Researcher: Two sequences set the scene. The target is a DUF1653 domain-containing protein from Betaproteobacteria, possibly one domain of a longer chain: MNTTAKFQAGDQLIHLKSGGLYRVIGLGKIEANLEDVYVYEAMRNQTLWVRPKAEMEDGRFVRQIG
The binder is a nanobody, and this is the starting design: QVQLQESGGGLVQAGGSLRLSCAASGSSFSIYTFGWYRQAPGKEREFVAGISRRGRTNYADSVKGRFTISRDNAKNTVYLQMNSLKPEDTAVYYCAVPNLSGLGVFVNTPNLYNYWGQGTQVTVSS

Predicted starting complex, target first:
Amino acid sequence: MNTTAKFQAGDQLIHLKSGGLYRVIGLGKIEANLEDVYVYEAMRNQTLWVRPKAEMEDGRFVRQIG
Amino acid sequence: QVQLQESGGGLVQAGGSLRLSCAASGSSFSIYTFGWYRQAPGKEREFVAGISRRGRTNYADSVKGRFTISRDNAKNTVYLQMNSLKPEDTAVYYCAVPNLSGLGVFVNTPNLYNYWGQGTQVTVSS
């Protein structure tokens, strides 16, 4: 099924609860079960994170419009 | 560090088959996830297929059922078997290795890939 992504590679995001800044690296699929995920990095320390697409898009992150 | 060399491209009629190879040199082939990407003129590079270190595969919807990715750890080579080729499959095909093998994710965009081959041209005529 083709899904529309809320965020795109290169987008900078704010995590609303923490105020942390993140950059979207891209979309992907978990190797084990092919679930849709985002890959993103914390701008503070460049740590890479992987989060389910639905969870990433649930309002906890907002795009920084610039 | 790893070096990647694609081969097997060429001109083929629609409905035909080609098998691409990606020879990897360097240590640690067996720990890498590999991806095949393609780029048609004037378009962005797009994901085609991926294969994890343990052999799990993932395919773009446009190639499912027609293309098969595989790997041979003894020969340090990744393959892309392309069947039922269509003119829209015309592109330069690249193999690639992400920055962090073992992330557990097939990535649709090239942003996580550090190592790319030079590409091999596939042209499918009608």
Positions count straight along each chain as shown, not by an antibody numbering scheme. Which part of the target is in play?

Modeller: The site is mostly strand: I25, G26, L27, G28, K29, I30, L34, V37, V39, E41, L48 and V50, with A9, E31 and A32 in loops. It is largely greasy, with charge at K29, E31 and E41. Everything here, poses and outcomes alike, is computed rather than measured: a model scores each interface, and no binding is observed. For the starting design, the model can't place the nanobody on the target with confidence.

Researcher: Begin in CDR3 of the binder with T109->S, which keeps the hydroxyl and drops a methyl. How does that variant compare with the starting design?

Modeller: The two are level in silico, so the starting design remains the working design. Neither version has a trustworthy pose, so no contact can explain the tie. The mutation is small, and the side chain stays polar.

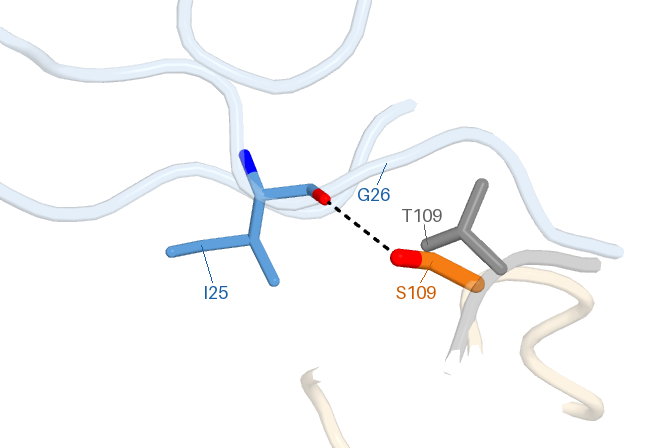
T109->S in the binder, with the old side chain gray, the new one orange, and target residues I25 and G26 blue. In every panel, a dashed line is a polar contact in that particular model; only those that persist from model to model count as bonds in the text.

Researcher: Now CDR1 of the binder: T33->I, trading a hydroxyl for a purely greasy side chain.

Modeller: This variant is a poorer predicted binder, and T33 stays. The pose is uncertain before and after, so the contacts are silent on the cause. What the mutation certainly removes is the side chain's ability to hydrogen-bond, which may matter.

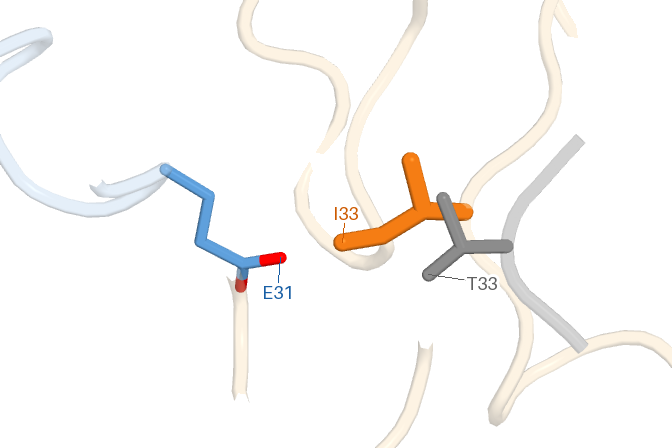
T33->I in the binder, shown near target residue E31.

Researcher: Back in CDR3, F106->Q replaces an aromatic ring with a polar amide.

Modeller: The calculation disfavors it, and the working design is still the starting one. Again there is no reliable pose on either side to read a reason from. Losing a large aromatic surface is a plausible cost, but only an inference.

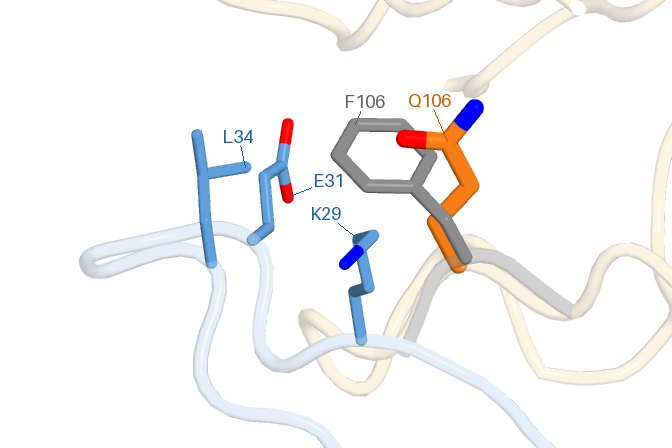
F106->Q in the binder, shown near target residues K29, E31 and L34.

Researcher: Two positions earlier in CDR3, G104->R puts a long, positively charged side chain where there is none.

Modeller: It outperforms the starting design in silico and becomes the working design. The nanobody now has a pose that can be read, in which the backbone of R104 hydrogen-bonds with the backbone of target E31. Arginine's positive charge may also suit the acidic E31, but the listed contact is through the backbone, so that remains a guess.

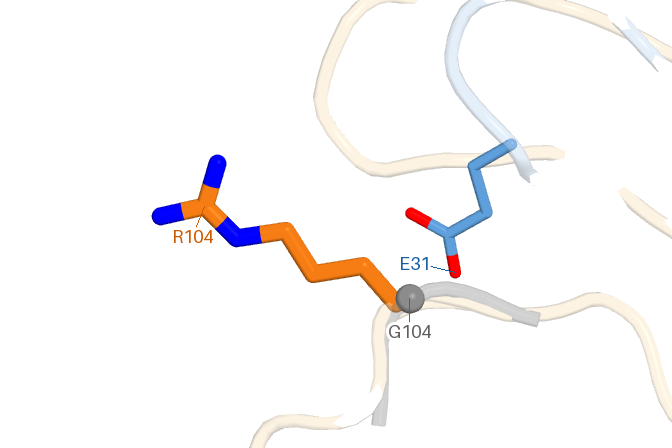
G104->R in the binder, shown near target residue E31.

Researcher: With R104 in place, take two CDR3 mutations together: F106->N and T109->A. Both shrink the side chain.

Modeller: Predicted affinity falls sharply, and neither mutation is kept. In the working design, F106 shares a backbone-to-backbone hydrogen bond with target K29 and lies against E31 and L34. T109 rests on I25 and its side chain hydrogen-bonds to the backbone there. The variant has no dependable pose, so all of this is lost. Both changes strip away contact-making groups, and the pair alone can't say which matters more.

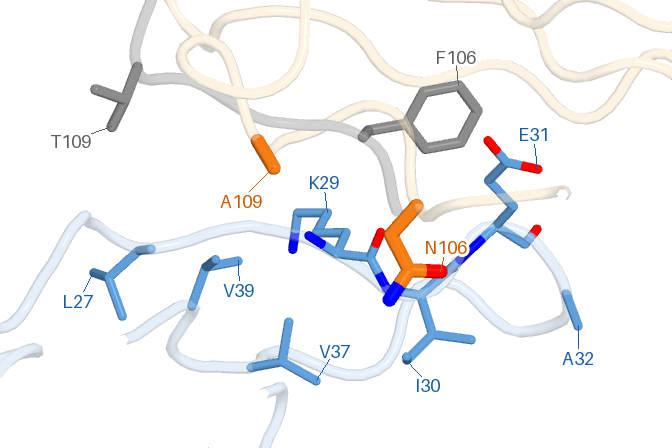
F106->N and T109->A in the binder, laid onto the earlier design's pose near target residues K29 and E31.

Researcher: Return to CDR1 with T33->N. Asparagine is still polar, though larger than threonine.

Modeller: It is a much poorer predicted binder, so T33 is retained. In the working design T33 hydrogen-bonds to target E31 and sits snugly against it; with N33 the confident placement disappears. Polarity alone evidently isn't enough here. The extra size of the amide may be the problem.

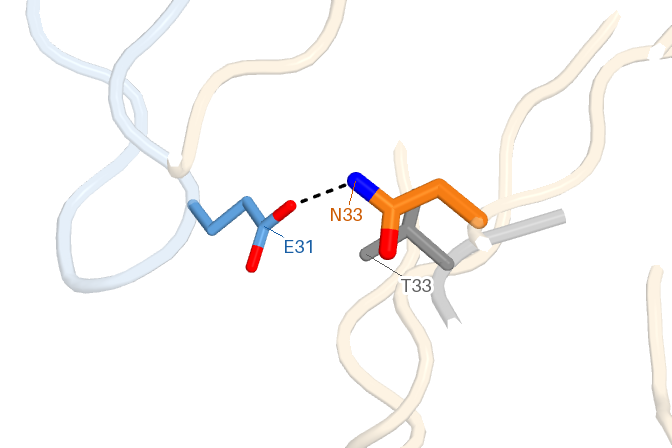
T33->N in the binder, shown near target residue E31.

Researcher: L103->S, also in CDR3, exchanges a greasy side chain for a small polar one.

Modeller: The mutation is expected to hurt badly, and L103 stays. L103 nestles against target L48 and V50, both greasy themselves. Serine offers little nonpolar surface to match them, which likely explains why the model no longer settles on a pose.

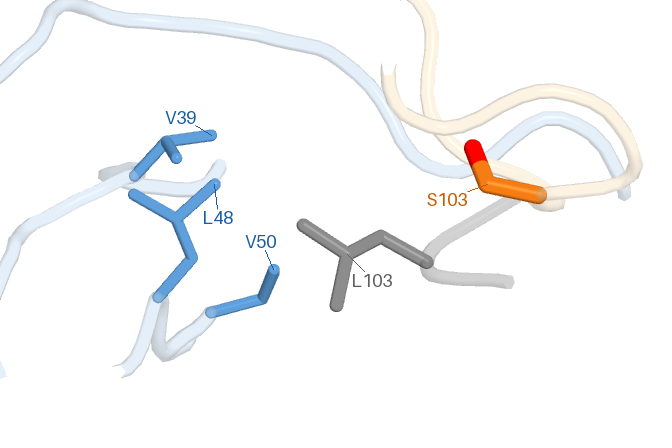
L103->S in the binder, shown near target residues V39, L48 and V50.

Researcher: Next, a pair spanning two loops: R56->H in CDR2 and F106->Y in CDR3.

Modeller: The double variant underperforms by a wide margin in silico, and the working design is unchanged. Before the change, the side chain of R56 hydrogen-bonds to the backbone of target E31 and A32 and leans on L34, while F106 holds its place by K29, E31 and L34. After it, neither position has a contact that can be trusted. Histidine is shorter than arginine and tyrosine adds a polar hydroxyl, so either could be at fault; the pair doesn't separate them.

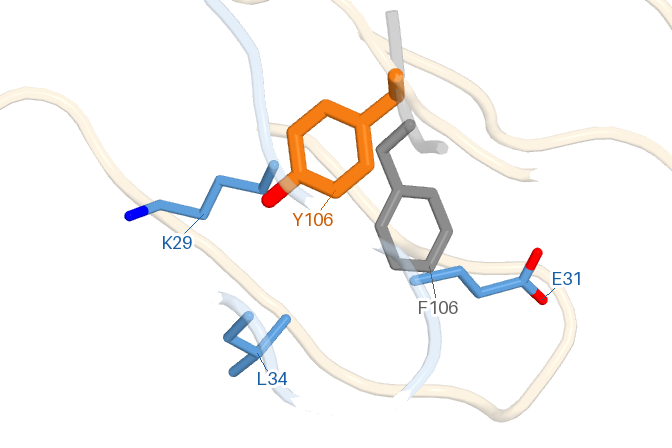
F106->Y in the binder, from the variant that also carries R56->H, shown near target residues K29, E31 and L34.

Researcher: Staying in CDR2, T57->W and N58->W bring in two large aromatic side chains at once.

Modeller: Predicted affinity is essentially flat, so the pair isn't carried forward. Position 57 makes only light contact with target L34 either way. N58 sits against L34, and W58 covers both L34 and K29. Elsewhere, V107 gains contact with G26 and V39, and Y113 with I25, but R56 loses its hydrogen bond to the E31 backbone and F106 comes away from E31 and L34. Extra aromatic bulk seems to buy new contacts at the expense of old ones.

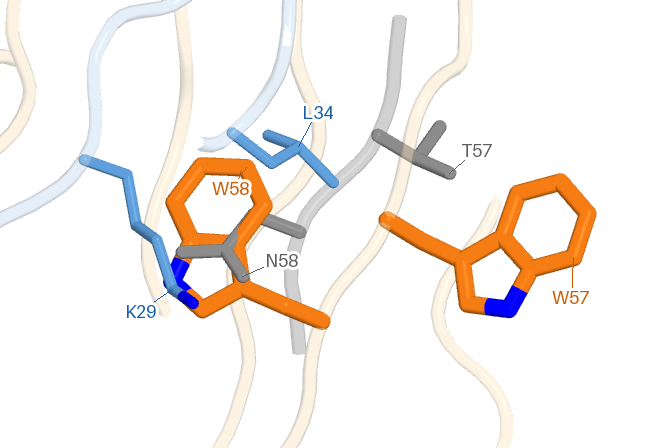
T57->W and N58->W in the binder, shown near target residues K29 and L34.

Researcher: F106 again, by itself: F106->P. Proline is nonpolar too, but smaller and not aromatic.

Modeller: This one is strongly disfavored by the calculation, and F106 remains. The backbone hydrogen bond with target K29 and the contacts with E31 and L34 all vanish along with the confident pose. Being nonpolar doesn't rescue the position, which suggests that the size and aromatic character of phenylalanine count.

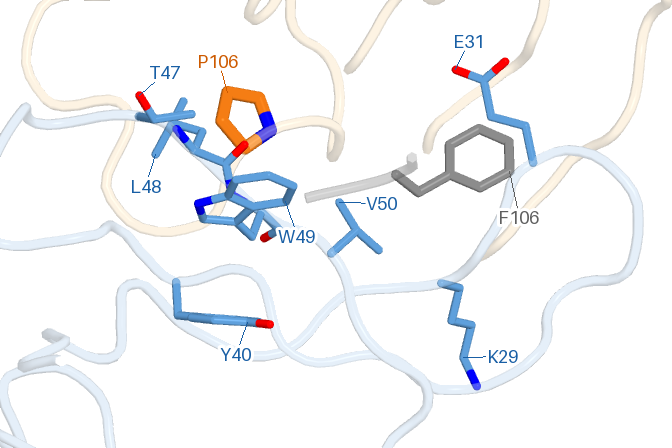
F106->P in the binder, laid onto the earlier design's pose near target residues K29, E31 and L48.

Researcher: Then F106->Y alone. It keeps the ring and adds only a hydroxyl.

Modeller: Even so, it is a far poorer predicted binder, and the working design stands. The same contacts with target K29, E31 and L34 are lost. The added polar group is the only difference, so it is probably unwelcome here. This also shows that F106->Y is damaging enough without R56->H; the effect of the histidine is still unknown.

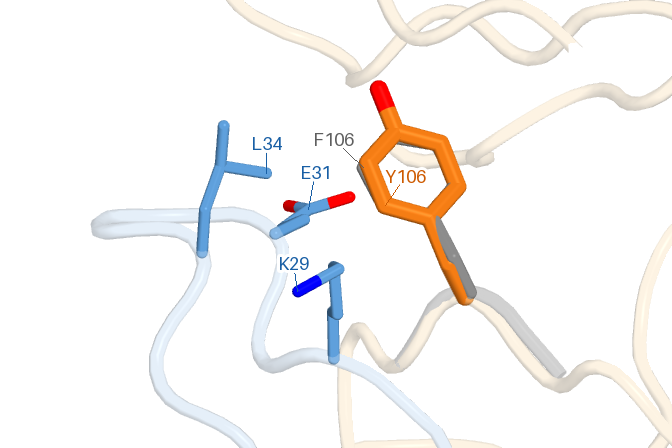
F106->Y in the binder, shown near target residues K29, E31 and L34.

Researcher: And F106->N without the T109 mutation?

Modeller: Predicted affinity drops steeply here as well, and the mutation is rejected. Asparagine is small, polar and without a ring, a poor stand-in for a side chain that lies against target L34. The collapse seen with F106->N and T109->A together therefore needs no help from T109->A, whose own contribution stays open.

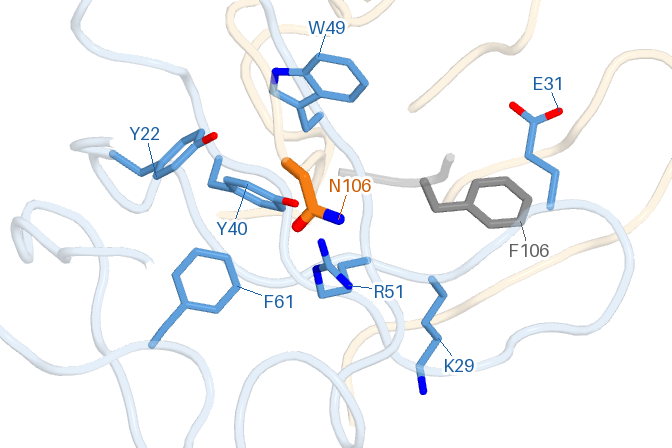
F106->N in the binder, laid onto the earlier design's pose near target residues K29 and E31.

Researcher: In CDR2, R56->N gives up length and positive charge but stays polar.

Modeller: The variant is favored by the calculation and becomes the working design, now with N56 and R104. The contacts don't account for it. R56's hydrogen bonds to the backbone of target E31 and A32 go, as does its contact with L34, and T109 loses its bond to the I25 backbone. In return, N56 rests against E31. A shorter side chain may simply fit better, but on paper more is lost than gained.

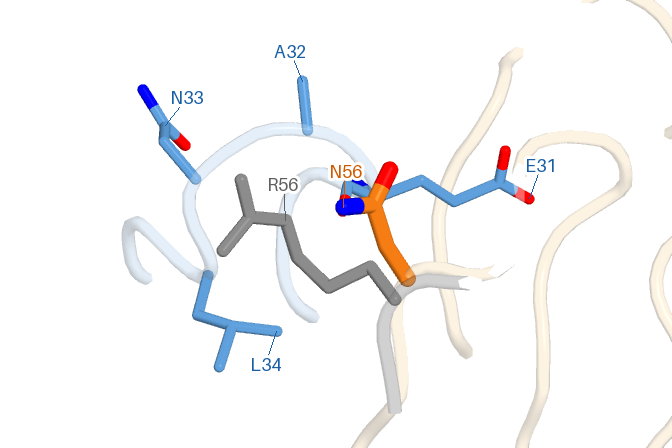
R56->N in the binder, shown near target residues E31, A32 and L34.

Researcher: On that updated design, try T33->S in CDR1. The hydroxyl survives and a methyl goes.

Modeller: It underperforms in silico, and T33 is kept. S33 still hydrogen-bonds to target E31, so that bond can't be the whole story. N56 no longer touches E31 in this variant. The missing methyl, a small loss of nonpolar bulk, is the likely root.

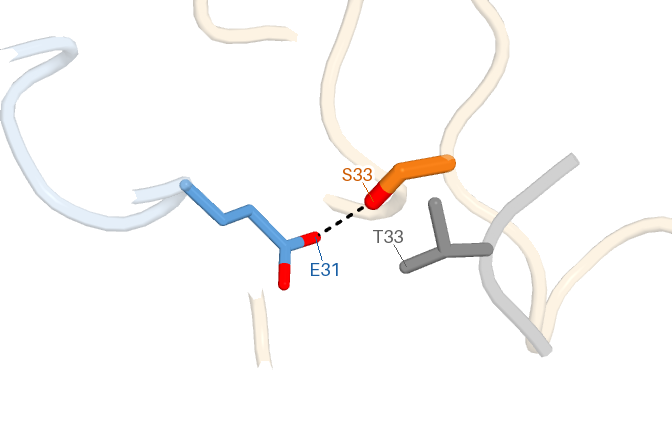
T33->S in the binder, shown near target residue E31.

Researcher: S52->G, in CDR2, removes a side chain altogether.

Modeller: There is no real difference in predicted binding, and S52 stays in the working design. S52 sits against target E31, while G52 only grazes it, as expected without a side chain. Around it, R104 picks up contact with E31, V105 moves from I30 to G28, and N111 replaces L112 against I25. These small trades may roughly cancel.

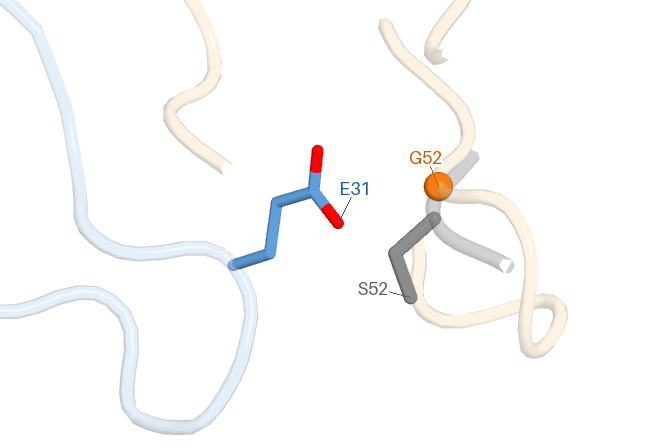
S52->G in the binder, shown near target residue E31.

Researcher: Now a pair: N58->L in CDR2, which is greasier, and N108->E in CDR3, which adds a negative charge.

Modeller: Together they are expected to help greatly, and both enter the working design. N58 touches target L34; L58 lies along K29 instead. N108 has only a faint contact with L27, whereas E108 forms a backbone-to-backbone hydrogen bond with L27 and rests on K29. T109 now meets G26, and its side chain hydrogen-bonds to the L27 backbone, while N111 takes over from L112 at I25. Glutamate's charge is opposite to that of K29, a plausible source of the gain, but the mutations arrive together and the credit can't be divided.

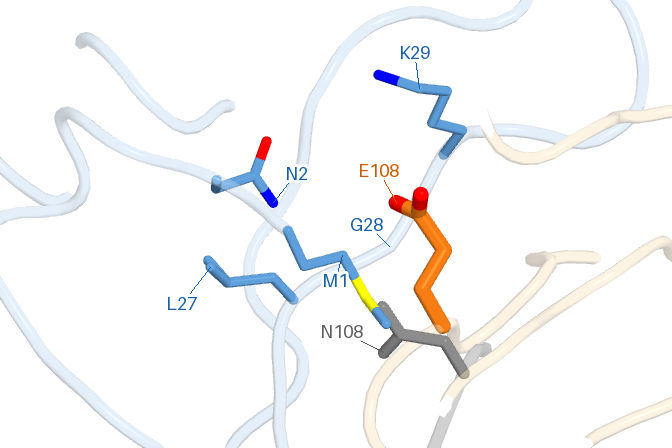
N108->E in the binder, from the variant that also carries N58->L, shown near target residues L27, G28 and K29.

Researcher: Where does the working design end up after all of these?

Modeller: The best design overall carries G104->R, R56->N, N58->L and N108->E. It is a far better predicted binder than the starting design, though the model is only moderately confident in its interface. Its sequence is: QVQLQESGGGLVQAGGSLRLSCAASGSSFSIYTFGWYRQAPGKEREFVAGISRRGNTLYADSVKGRFTISRDNAKNTVYLQMNSLKPEDTAVYYCAVPNLSGLRVFVETPNLYNYWGQGTQVTVSS

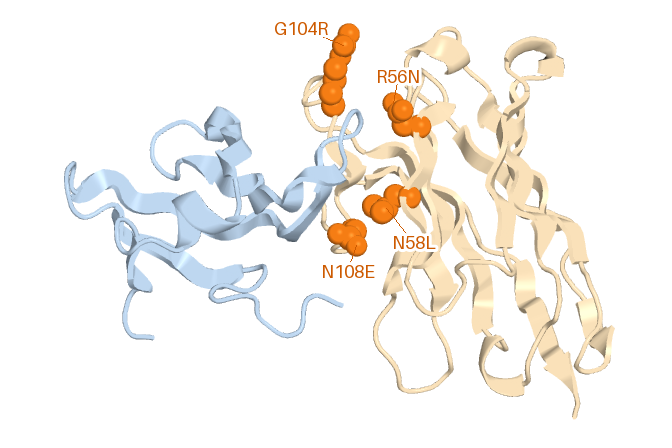
The whole complex, with the target pale blue, the binder pale orange, and the side chains that differ from the starting design as orange spheres.

Researcher: What, then, does this target want from a binder?

Modeller: The predictions favor a CDR3 that does most of the work, with CDR1 and CDR2 gathered around target E31 and K29. Position 106 wants phenylalanine: N, P and Y each fail badly alone, and Q is disfavored even from the starting design. So keep the ring and avoid added polarity. Position 103 wants a greasy side chain against L48 and V50; serine is a poor swap. Position 33 wants threonine, since I, N and S all score worse: the hydroxyl and the methyl both seem to count.

At 104, arginine is favored over glycine, though its clearest contact is through the backbone. At 56, asparagine is favored over arginine for reasons the contacts leave unclear. Leucine at 58 and glutamate at 108 are favored as a pair, with the acid plausibly suited to K29. Position 52 tolerates glycine, and extra bulk at 57 and 58 together brings no predicted gain. At 109, serine is neutral in the starting design, and alanine is never tested alone. Whether any of these designs truly binds remains unknown.